User: What is the target, and where is the site?

Expert: It is an abortive phage infection protein from Clostridia, possibly a single domain of it. The site combines aromatic and aliphatic side chains with exposed backbone and several acidic residues.

User: Here is the target sequence: MDNYEKIIDKNNGIIYAHKLEDYRMNRHNLNSLVEKKLLKRIAHGIYAKPDKNINEFWLMGEKYKNGIYSHNTASYFYGMTDRTPLQLDMTFPSNNRIKNDLLNVHYIKKEFHDVGLTELKLDDGFVIRIYNVERTICDIIRDRNKIDLQIFNTAINEYMKRKDKNLILLSEYATKFKIEKILAQYMEVLG

The starting binder is this nanobody: QVQLQESGGGLEQPGGSLRLSCATSGVISGLSIVGWYRQAPGKQRELVATFTIALRPRYADFVEGRFTISRDNAKNTVYLQMNGLRPEDTAVYYCHAAKLSVLEREIDNYWGQGTQVTVSS

Predicted structure:
């Protein structure tokens, strides 16, 4: 069992049922570990050490693998909002139908769904799928009429303060989403 | 439960330096936000510096590059290095942590007891 402990720890305390061959495990080995309370099932096909603190942002992303954190939730992760999200913003391809009271669901055409997709490693070792900062700003501008004005202004102002901002990339995304004129107006005024 | 204990405050002259420490009773990993606030007498508590959940520092405008937030996860400690101290930096400095529970739709906030920083005028 020492080999299994090393494998589990290397994977941040998580075992995926669809990756058992990679661990040199079979279903019987997995079931035995669960029976012995050395692993617990935390979601369909996902197992964890019993005392592992589970990151809820990561788990939601595992439940909805087509979902990408966006809008005010991505702003929160990037430090561009004062508001902690109590409903998680996730963006899905428009052919998905998602119902979950914990999510604020957004849809976009499949061809734009992965524009600006990246991963973010959190302080507890879990990794989430999220839009990069520049795509996040584009989404906030696209949906500005649905967003509280103070939340919107804070996001834009905090973005402009970032030393790692990429204005060329922001402009490229703005062209893809046909918001280059609106973006220019905000950059001129906030400036 | 997370318990926070500040240390490193004291009296300094203008232009001087102090290093504040915040020891946590639990593992810092898994906290949503960790940072420092301050409160001068008769004023509202205000943000000084924070790590986002993405481990990126964010500073209030009045910091003007003088302070640096850092962390040591092995020691469960968060630091605030304060350089170029000014009399207006005089305040009680509080360590803060916030943990979001999405499933329960609530935010747990944790505060230390505070440490006094005094910069003579």
């Amino acid at each position: 069992m020492d080999n299994y402990e090393k494998i589990i720890d290397k994977n941040n305390g998580i075992i995926y049922a669809h990756k058992l061959e990679d661990y040199r495990m079979n279903r019987h080995n997995l079931n035995s570990l669960v029976e012995k309370k050395l692993l617990k099932r935390i979601a369909h096909g996902i197992y964890a050490k019993p005392d592992k603190n589970i990151n809820e942002f990561w788990l939601m992303g595992e439940k909805y693998k087509n979902g990408i954190y966006s809008h005010n939730t991505a702003s929160y992760f990037y430090g561009m909002t004062d508001r902690t999200p109590l409903q998680l913003d996730m963006t899905f391809p428009s052919n998905n139908r998602i119902k979950n009271d914990l999510l604020n669901v957004h849809y976009i055409k499949k061809e734009f769904h992965d524009v600006g997709l990246t991963e973010l490693k959190l302080d507890d070792g879990f990794v989430i799928r999220i839009y990069n900062v520049e795509r996040t700003i584009c989404d906030i501008i696209r949906d500005r009429n649905k967003i509280d004005l103070q939340i919107f202004n804070t996001a834009i102002n905090e973005y402009m303060k970032r030393k790692d901002k990429n204005l060329i990339l922001l402009s490229e995304y703005a062209t893809k989403f046909k918001i280059e004129k609106i973006l220019a107006q905000y950059m001129e005024v906030l400036g | 439960q997370v318990q926070l204990q500040e240390s490193g405050g004291g009296l300094e002259q203008p232009g001087g330096s102090l290093r504040l420490s915040c020891a946590t009773s639990g593992v810092i990993s898994g906290l949503s936000i960790v940072g420092w606030y301050r409160q001068a007498p008769g004023k509202q508590r205000e943000l000084v510096a924070t790590f986002t959940i993405a481990l990126r520092p964010r500073y209030a405008d009045f910091v003007e590059g003088r302070f640096t937030i850092s962390r040591d996860n092995a020691k469960n400690t968060v630091y605030l290095q304060m350089n170029g101290l000014r009399p207006e930096d005089t305040a009680v400095y509080y360590c803060h942590a916030a943990k979001l529970s999405v499933l329960e739709r609530e935010i747990d906030n944790y505060w230390g007891q505070g440490t006094q920083v005094t910069v003579s005028s």

How should I read the results?

Expert: All structures and binding effects here come from models and are not experimental findings. Numbering is sequential along each chain, with no antibody scheme. Each step is compared with the template, the best design so far.

User: What do S29A and E106K do?

Expert: S29 in CDR1 rests against target D123 and D124, while E106 in CDR3 grazes target L86. The pair is predicted to be beneficial and enters the template. Both positions keep their contacts, and binder S32 gains a backbone hydrogen bond to target Y76. Lysine may suit the acidic site better than glutamate, but neither substitution is isolated.

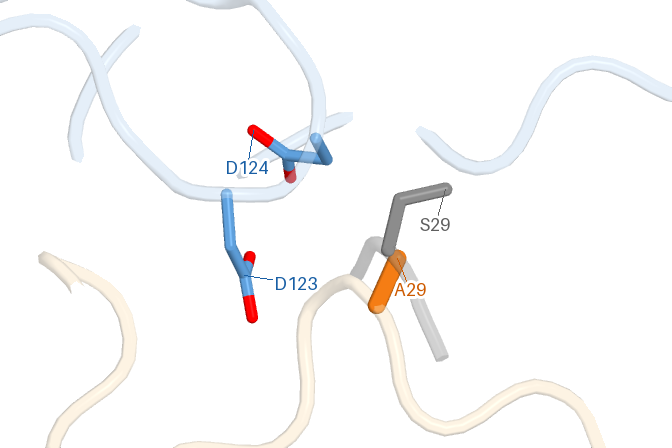
S29A beside target D123 and D124, with the old side chain gray, the new one orange and target residues blue. In every panel, a dashed line is a polar contact in that particular model; the text counts only contacts that most of the models share.

User: What about I33R with L103F?

Expert: I33 in CDR1 lies against target Y76, and L103 in CDR3 makes a backbone hydrogen bond to target E56. The result is a large predicted gain, and both are kept. R33 still meets Y76 and adds hydrogen bonds to the target backbone at Y76 and T81. F103 spreads over target E56, L59, M60 and L102. Better polar pairing and more buried hydrophobic surface could each contribute.

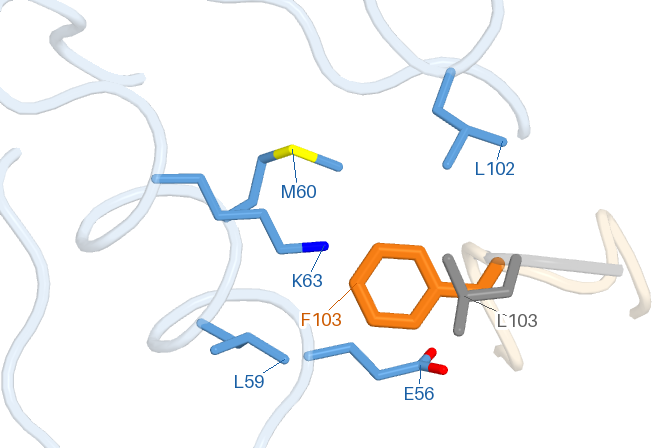
L103F with target E56, L59, M60, K63 and L102.

User: Binder S101 only brushes target E56. How does S101T fare?

Expert: It is predicted to be neutral, so the template stands. Threonine makes the same faint contact, and its extra methyl group apparently finds little to do.

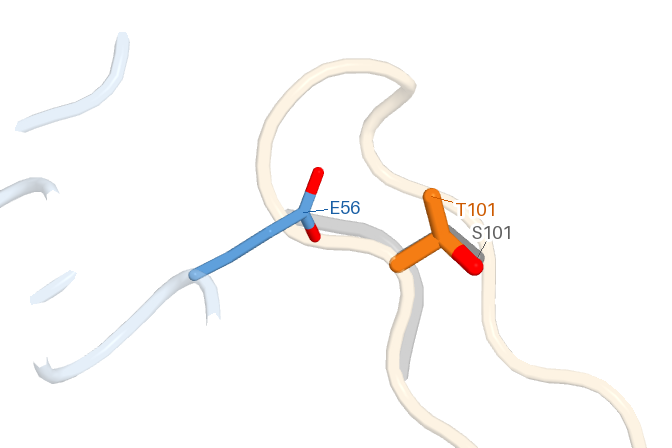
S101T near target E56.

User: And A98E in CDR3?

Expert: A98 has no lasting contact with the target. Predicted affinity increases with glutamate, which joins the template. E98 reaches target T84, lying against it and forming a hydrogen bond, while binder R33 gains contact with target D82, including a bond to its backbone. The longer side chain probably helps by reaching a polar partner that alanine cannot.

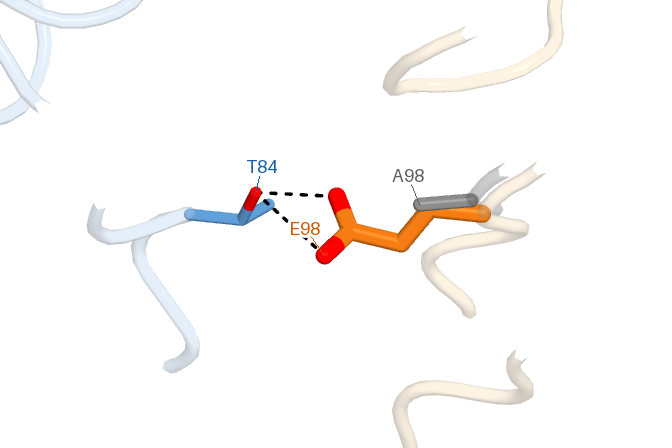
A98E with target T84.

User: What happens with A29I and R105F together?

Expert: A29 sits against target D123 and D124. R105 in CDR3 hydrogen-bonds to the backbone of target D101 and leans on target L102. The pair is predicted to be strongly deleterious and is dropped. I29 loses steady contact with the aspartates, and F105 touches D101 and L102 but cannot supply the hydrogen bond. Binder R33 and I53 also lose bonds to the target. Either substitution could be responsible.

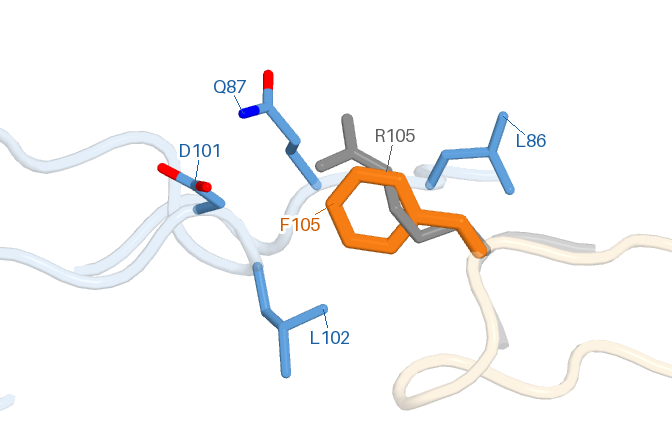
R105F with target L86, Q87, D101 and L102.

User: In CDR2, binder R56 lies against target F77 and Y78. What does R56G do?

Expert: It causes a large predicted loss, so arginine stays. Glycine has no stable contact, and although new hydrogen bonds appear elsewhere, binder G30, R33 and I53 each lose one. The long side chain probably covers the aromatic patch and steadies the loop, whereas glycine leaves it bare and adds flexibility.

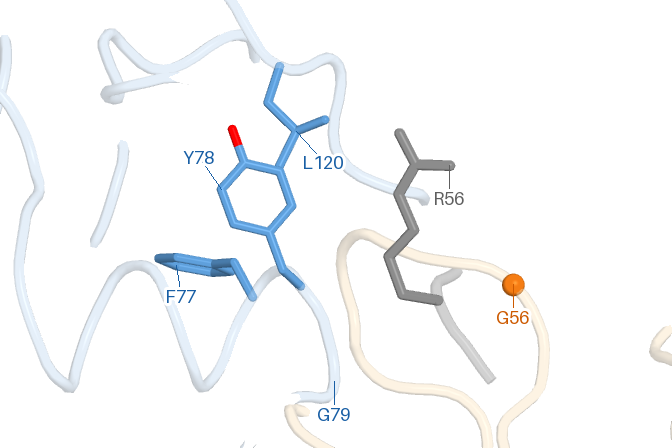
R56G with target F77, Y78, G79 and L120.

User: What about R105G, at the arginine that meets target D101 and L102?

Expert: This variant underperforms in silico and is set aside. G105 merely skims target L86, without the D101 hydrogen bond or the L102 contact. Since phenylalanine also lacks that bond, the position likely benefits from a long hydrogen-bond donor.

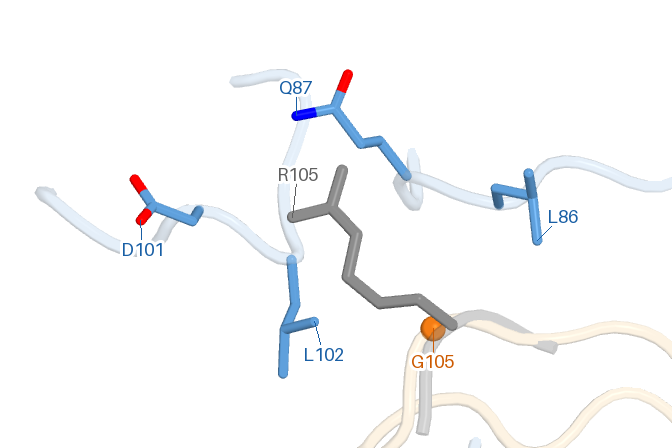
R105G with target L86, Q87, D101 and L102.

User: Suppose R105G is combined with R58K.

Expert: R58 in CDR2 forms salt bridges with target D82 and E158, and R105 holds target D101 and L102. Predicted affinity decreases, and neither is retained. K58 keeps the charge but only grazes target G79, D82 and E158, while G105 again lacks the hydrogen bond. R105G alone already gives a predicted loss, so lysine cannot be assigned a cost of its own.

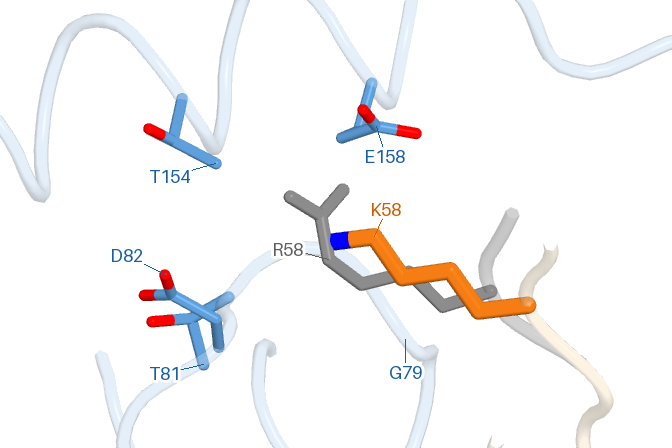
R58K with target G79, T81, D82, T154 and E158.

User: How about L55M with R58T?

Expert: L55 in CDR2 touches target D123, and R58 bridges target D82 and E158. The combination is predicted to be harmless, with no gain to carry forward. M55 keeps the D123 contact, and T58 trades the salt bridges for a hydrogen bond to the backbone of target G79. Those bridges seem dispensable in this pairing, perhaps because water competes for the charges.

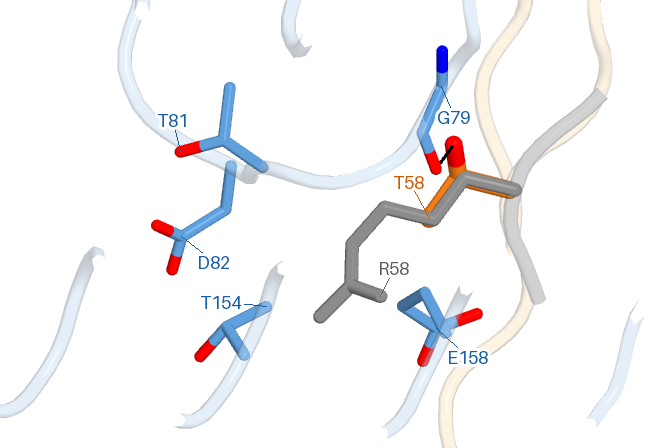
R58T with target G79, T81, D82, T154 and E158.

User: And L31I with F103N?

Expert: L31 in CDR1 is in marginal contact with target D123. F103 covers target E56, L59, M60 and L102, with a backbone hydrogen bond to E56. The pair is predicted to be harmful and is left out. I31 makes no consistent contact. N103 keeps the backbone bond and adds another to E56, but gives up the hydrophobic patch. That lost coverage is a plausible cause, though I31 may share the blame.

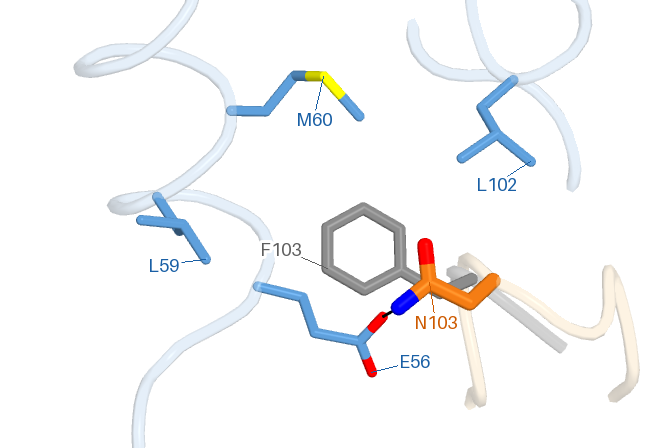
F103N with target E56, L59, M60 and L102.

User: Binder S101 still just brushes target E56. What does S101T do on the current template?

Expert: Predicted affinity is again essentially unchanged, and serine remains. Threonine stays at the fringe of E56, which suggests that the two small polar residues are interchangeable here.

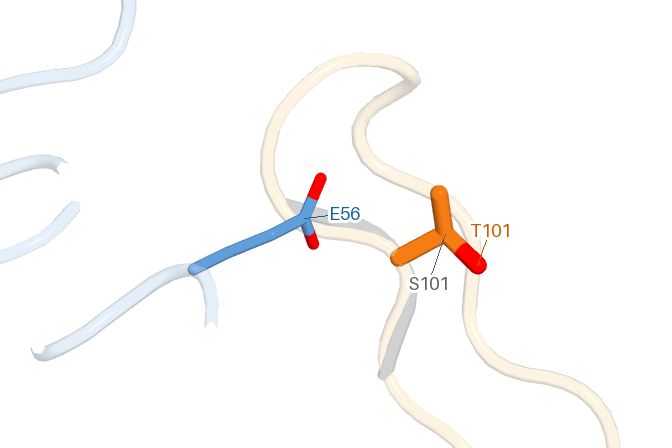
S101T beside target E56.

User: What comes of A29S with T52N?

Expert: A29 meets target D123 and D124. T52 in CDR2 rests on target Y76 and hydrogen-bonds to the backbone of target F77. The variant performs on a par with the template in silico and is not adopted. S29 retains both contacts, while N52 preserves threonine's interactions and adds a bond to the Y76 backbone. A compact amide can apparently stand in for the hydroxyl.

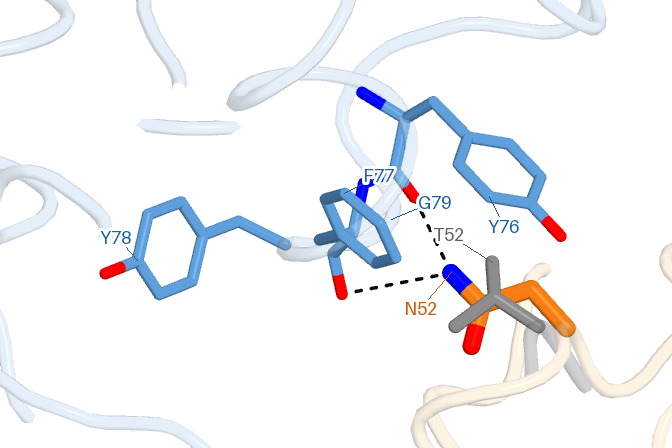
T52N with target Y76, F77, Y78 and G79.

User: And T52M, at that same contact with target Y76 and F77?

Expert: Predicted affinity decreases sharply, so threonine is kept. M52 still touches Y76 but cannot donate the hydrogen bond to F77. Binder R33 loses its Y76 contact and its bond to target T81, and binder G30 its bond to target D123. Taken with asparagine, this suggests a need for a small donor that leaves its neighbors undisturbed.

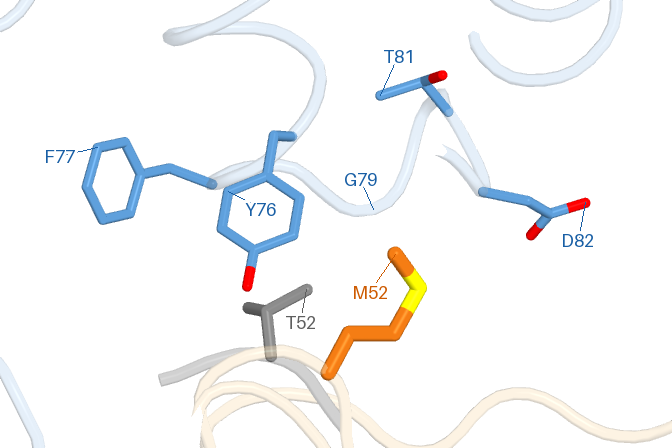
T52M with target Y76, F77, G79, T81 and D82.

User: What does S32W do in CDR1?

Expert: S32 makes a backbone hydrogen bond to target Y76. Tryptophan is predicted to be deleterious and is not kept. It contacts target F57, Y76, F77, T84 and P85 and hydrogen-bonds to Y76. However, binder R33 loses its bonds to the target backbone at T81 and R83, and binder I53 its bond to Y76. The bulky ring probably displaces interactions worth more than those it adds.

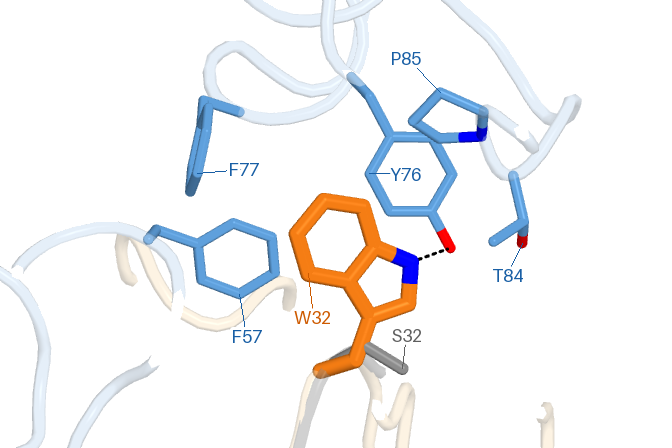
S32W with target F57, Y76, F77, T84 and P85.

User: L100 in CDR3 lies against target F57 and T84. How does L100A compare?

Expert: It brings neither a predicted gain nor a loss, and leucine stays. A100 only skims target E56, T84 and L86, but binder V102 picks up contact with F57, which may compensate.

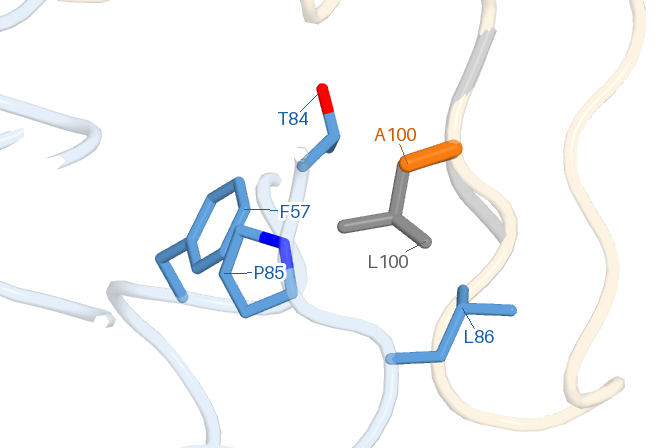
L100A with target F57, T84, P85 and L86.

User: What about A29T with L55I?

Expert: A29 adjoins target D123 and D124, and L55 adjoins D123. Together they are predicted to be neutral, leaving the template as it is. Both new residues keep those contacts, so these positions seem to tolerate modest changes in shape.

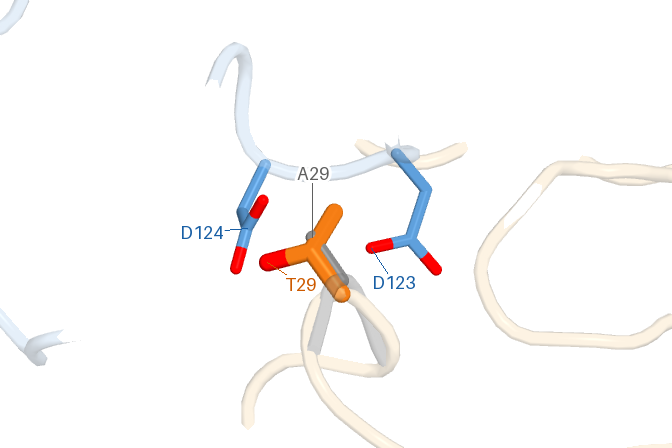
A29T with target D123 and D124.

User: And A29K, next to those same target aspartates?

Expert: Lysine is predicted to be harmless but no better, so alanine remains. K29 touches D123 and D124 without forming a salt bridge. Placing opposite charges near each other evidently does not guarantee a predicted gain.

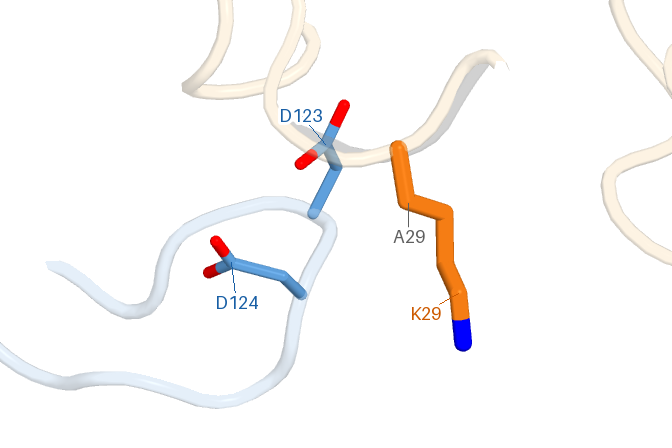
A29K with target D123 and D124.

User: Which design is best overall?

Expert: The template carrying S29A, I33R, A98E, L103F and E106K far outperforms the start in silico, and its modelled interface is confident.

Its sequence is: QVQLQESGGGLEQPGGSLRLSCATSGVIAGLSRVGWYRQAPGKQRELVATFTIALRPRYADFVEGRFTISRDNAKNTVYLQMNGLRPEDTAVYYCHAEKLSVFERKIDNYWGQGTQVTVSS

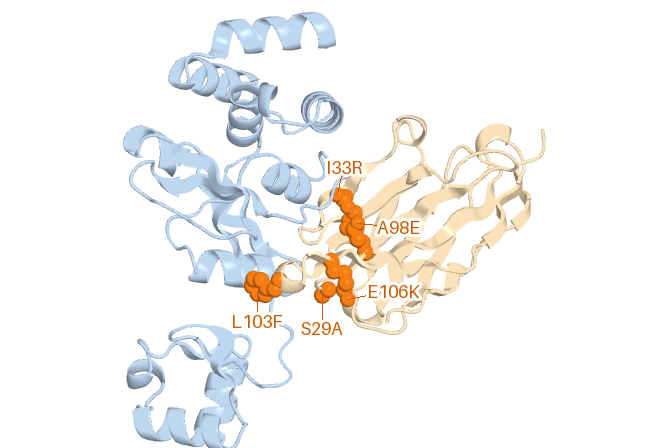
The final complex, with the target pale blue, the binder pale orange and side chains that differ from the start as orange spheres.

User: So what does this target want from a binder?

Expert: The predictions favor hydrogen bonds along the target stretch from Y76 to T84. On the binder, that means arginine at 33 reaching the target backbone, glutamate at 98 reaching T84, and a compact donor such as threonine or asparagine at 52. Binder S32 and I53 add backbone bonds to target Y76.

Around this network, they favor binder R56 across target F77 and Y78, and binder R105 reaching the backbone of target D101. Phenylalanine at binder 103 covers target L59, M60 and L102, although its contribution, like that of R33, is never isolated. Binder positions 29, 55, 58, 100 and 101 accept at least some alternatives.

The predictions argue against glycine at binder 56 or 105, methionine at 52 and tryptophan at 32. A29I with R105F and L31I with F103N are disfavored as pairs. Above all, they discourage added bulk that comes at the expense of the central hydrogen bonds.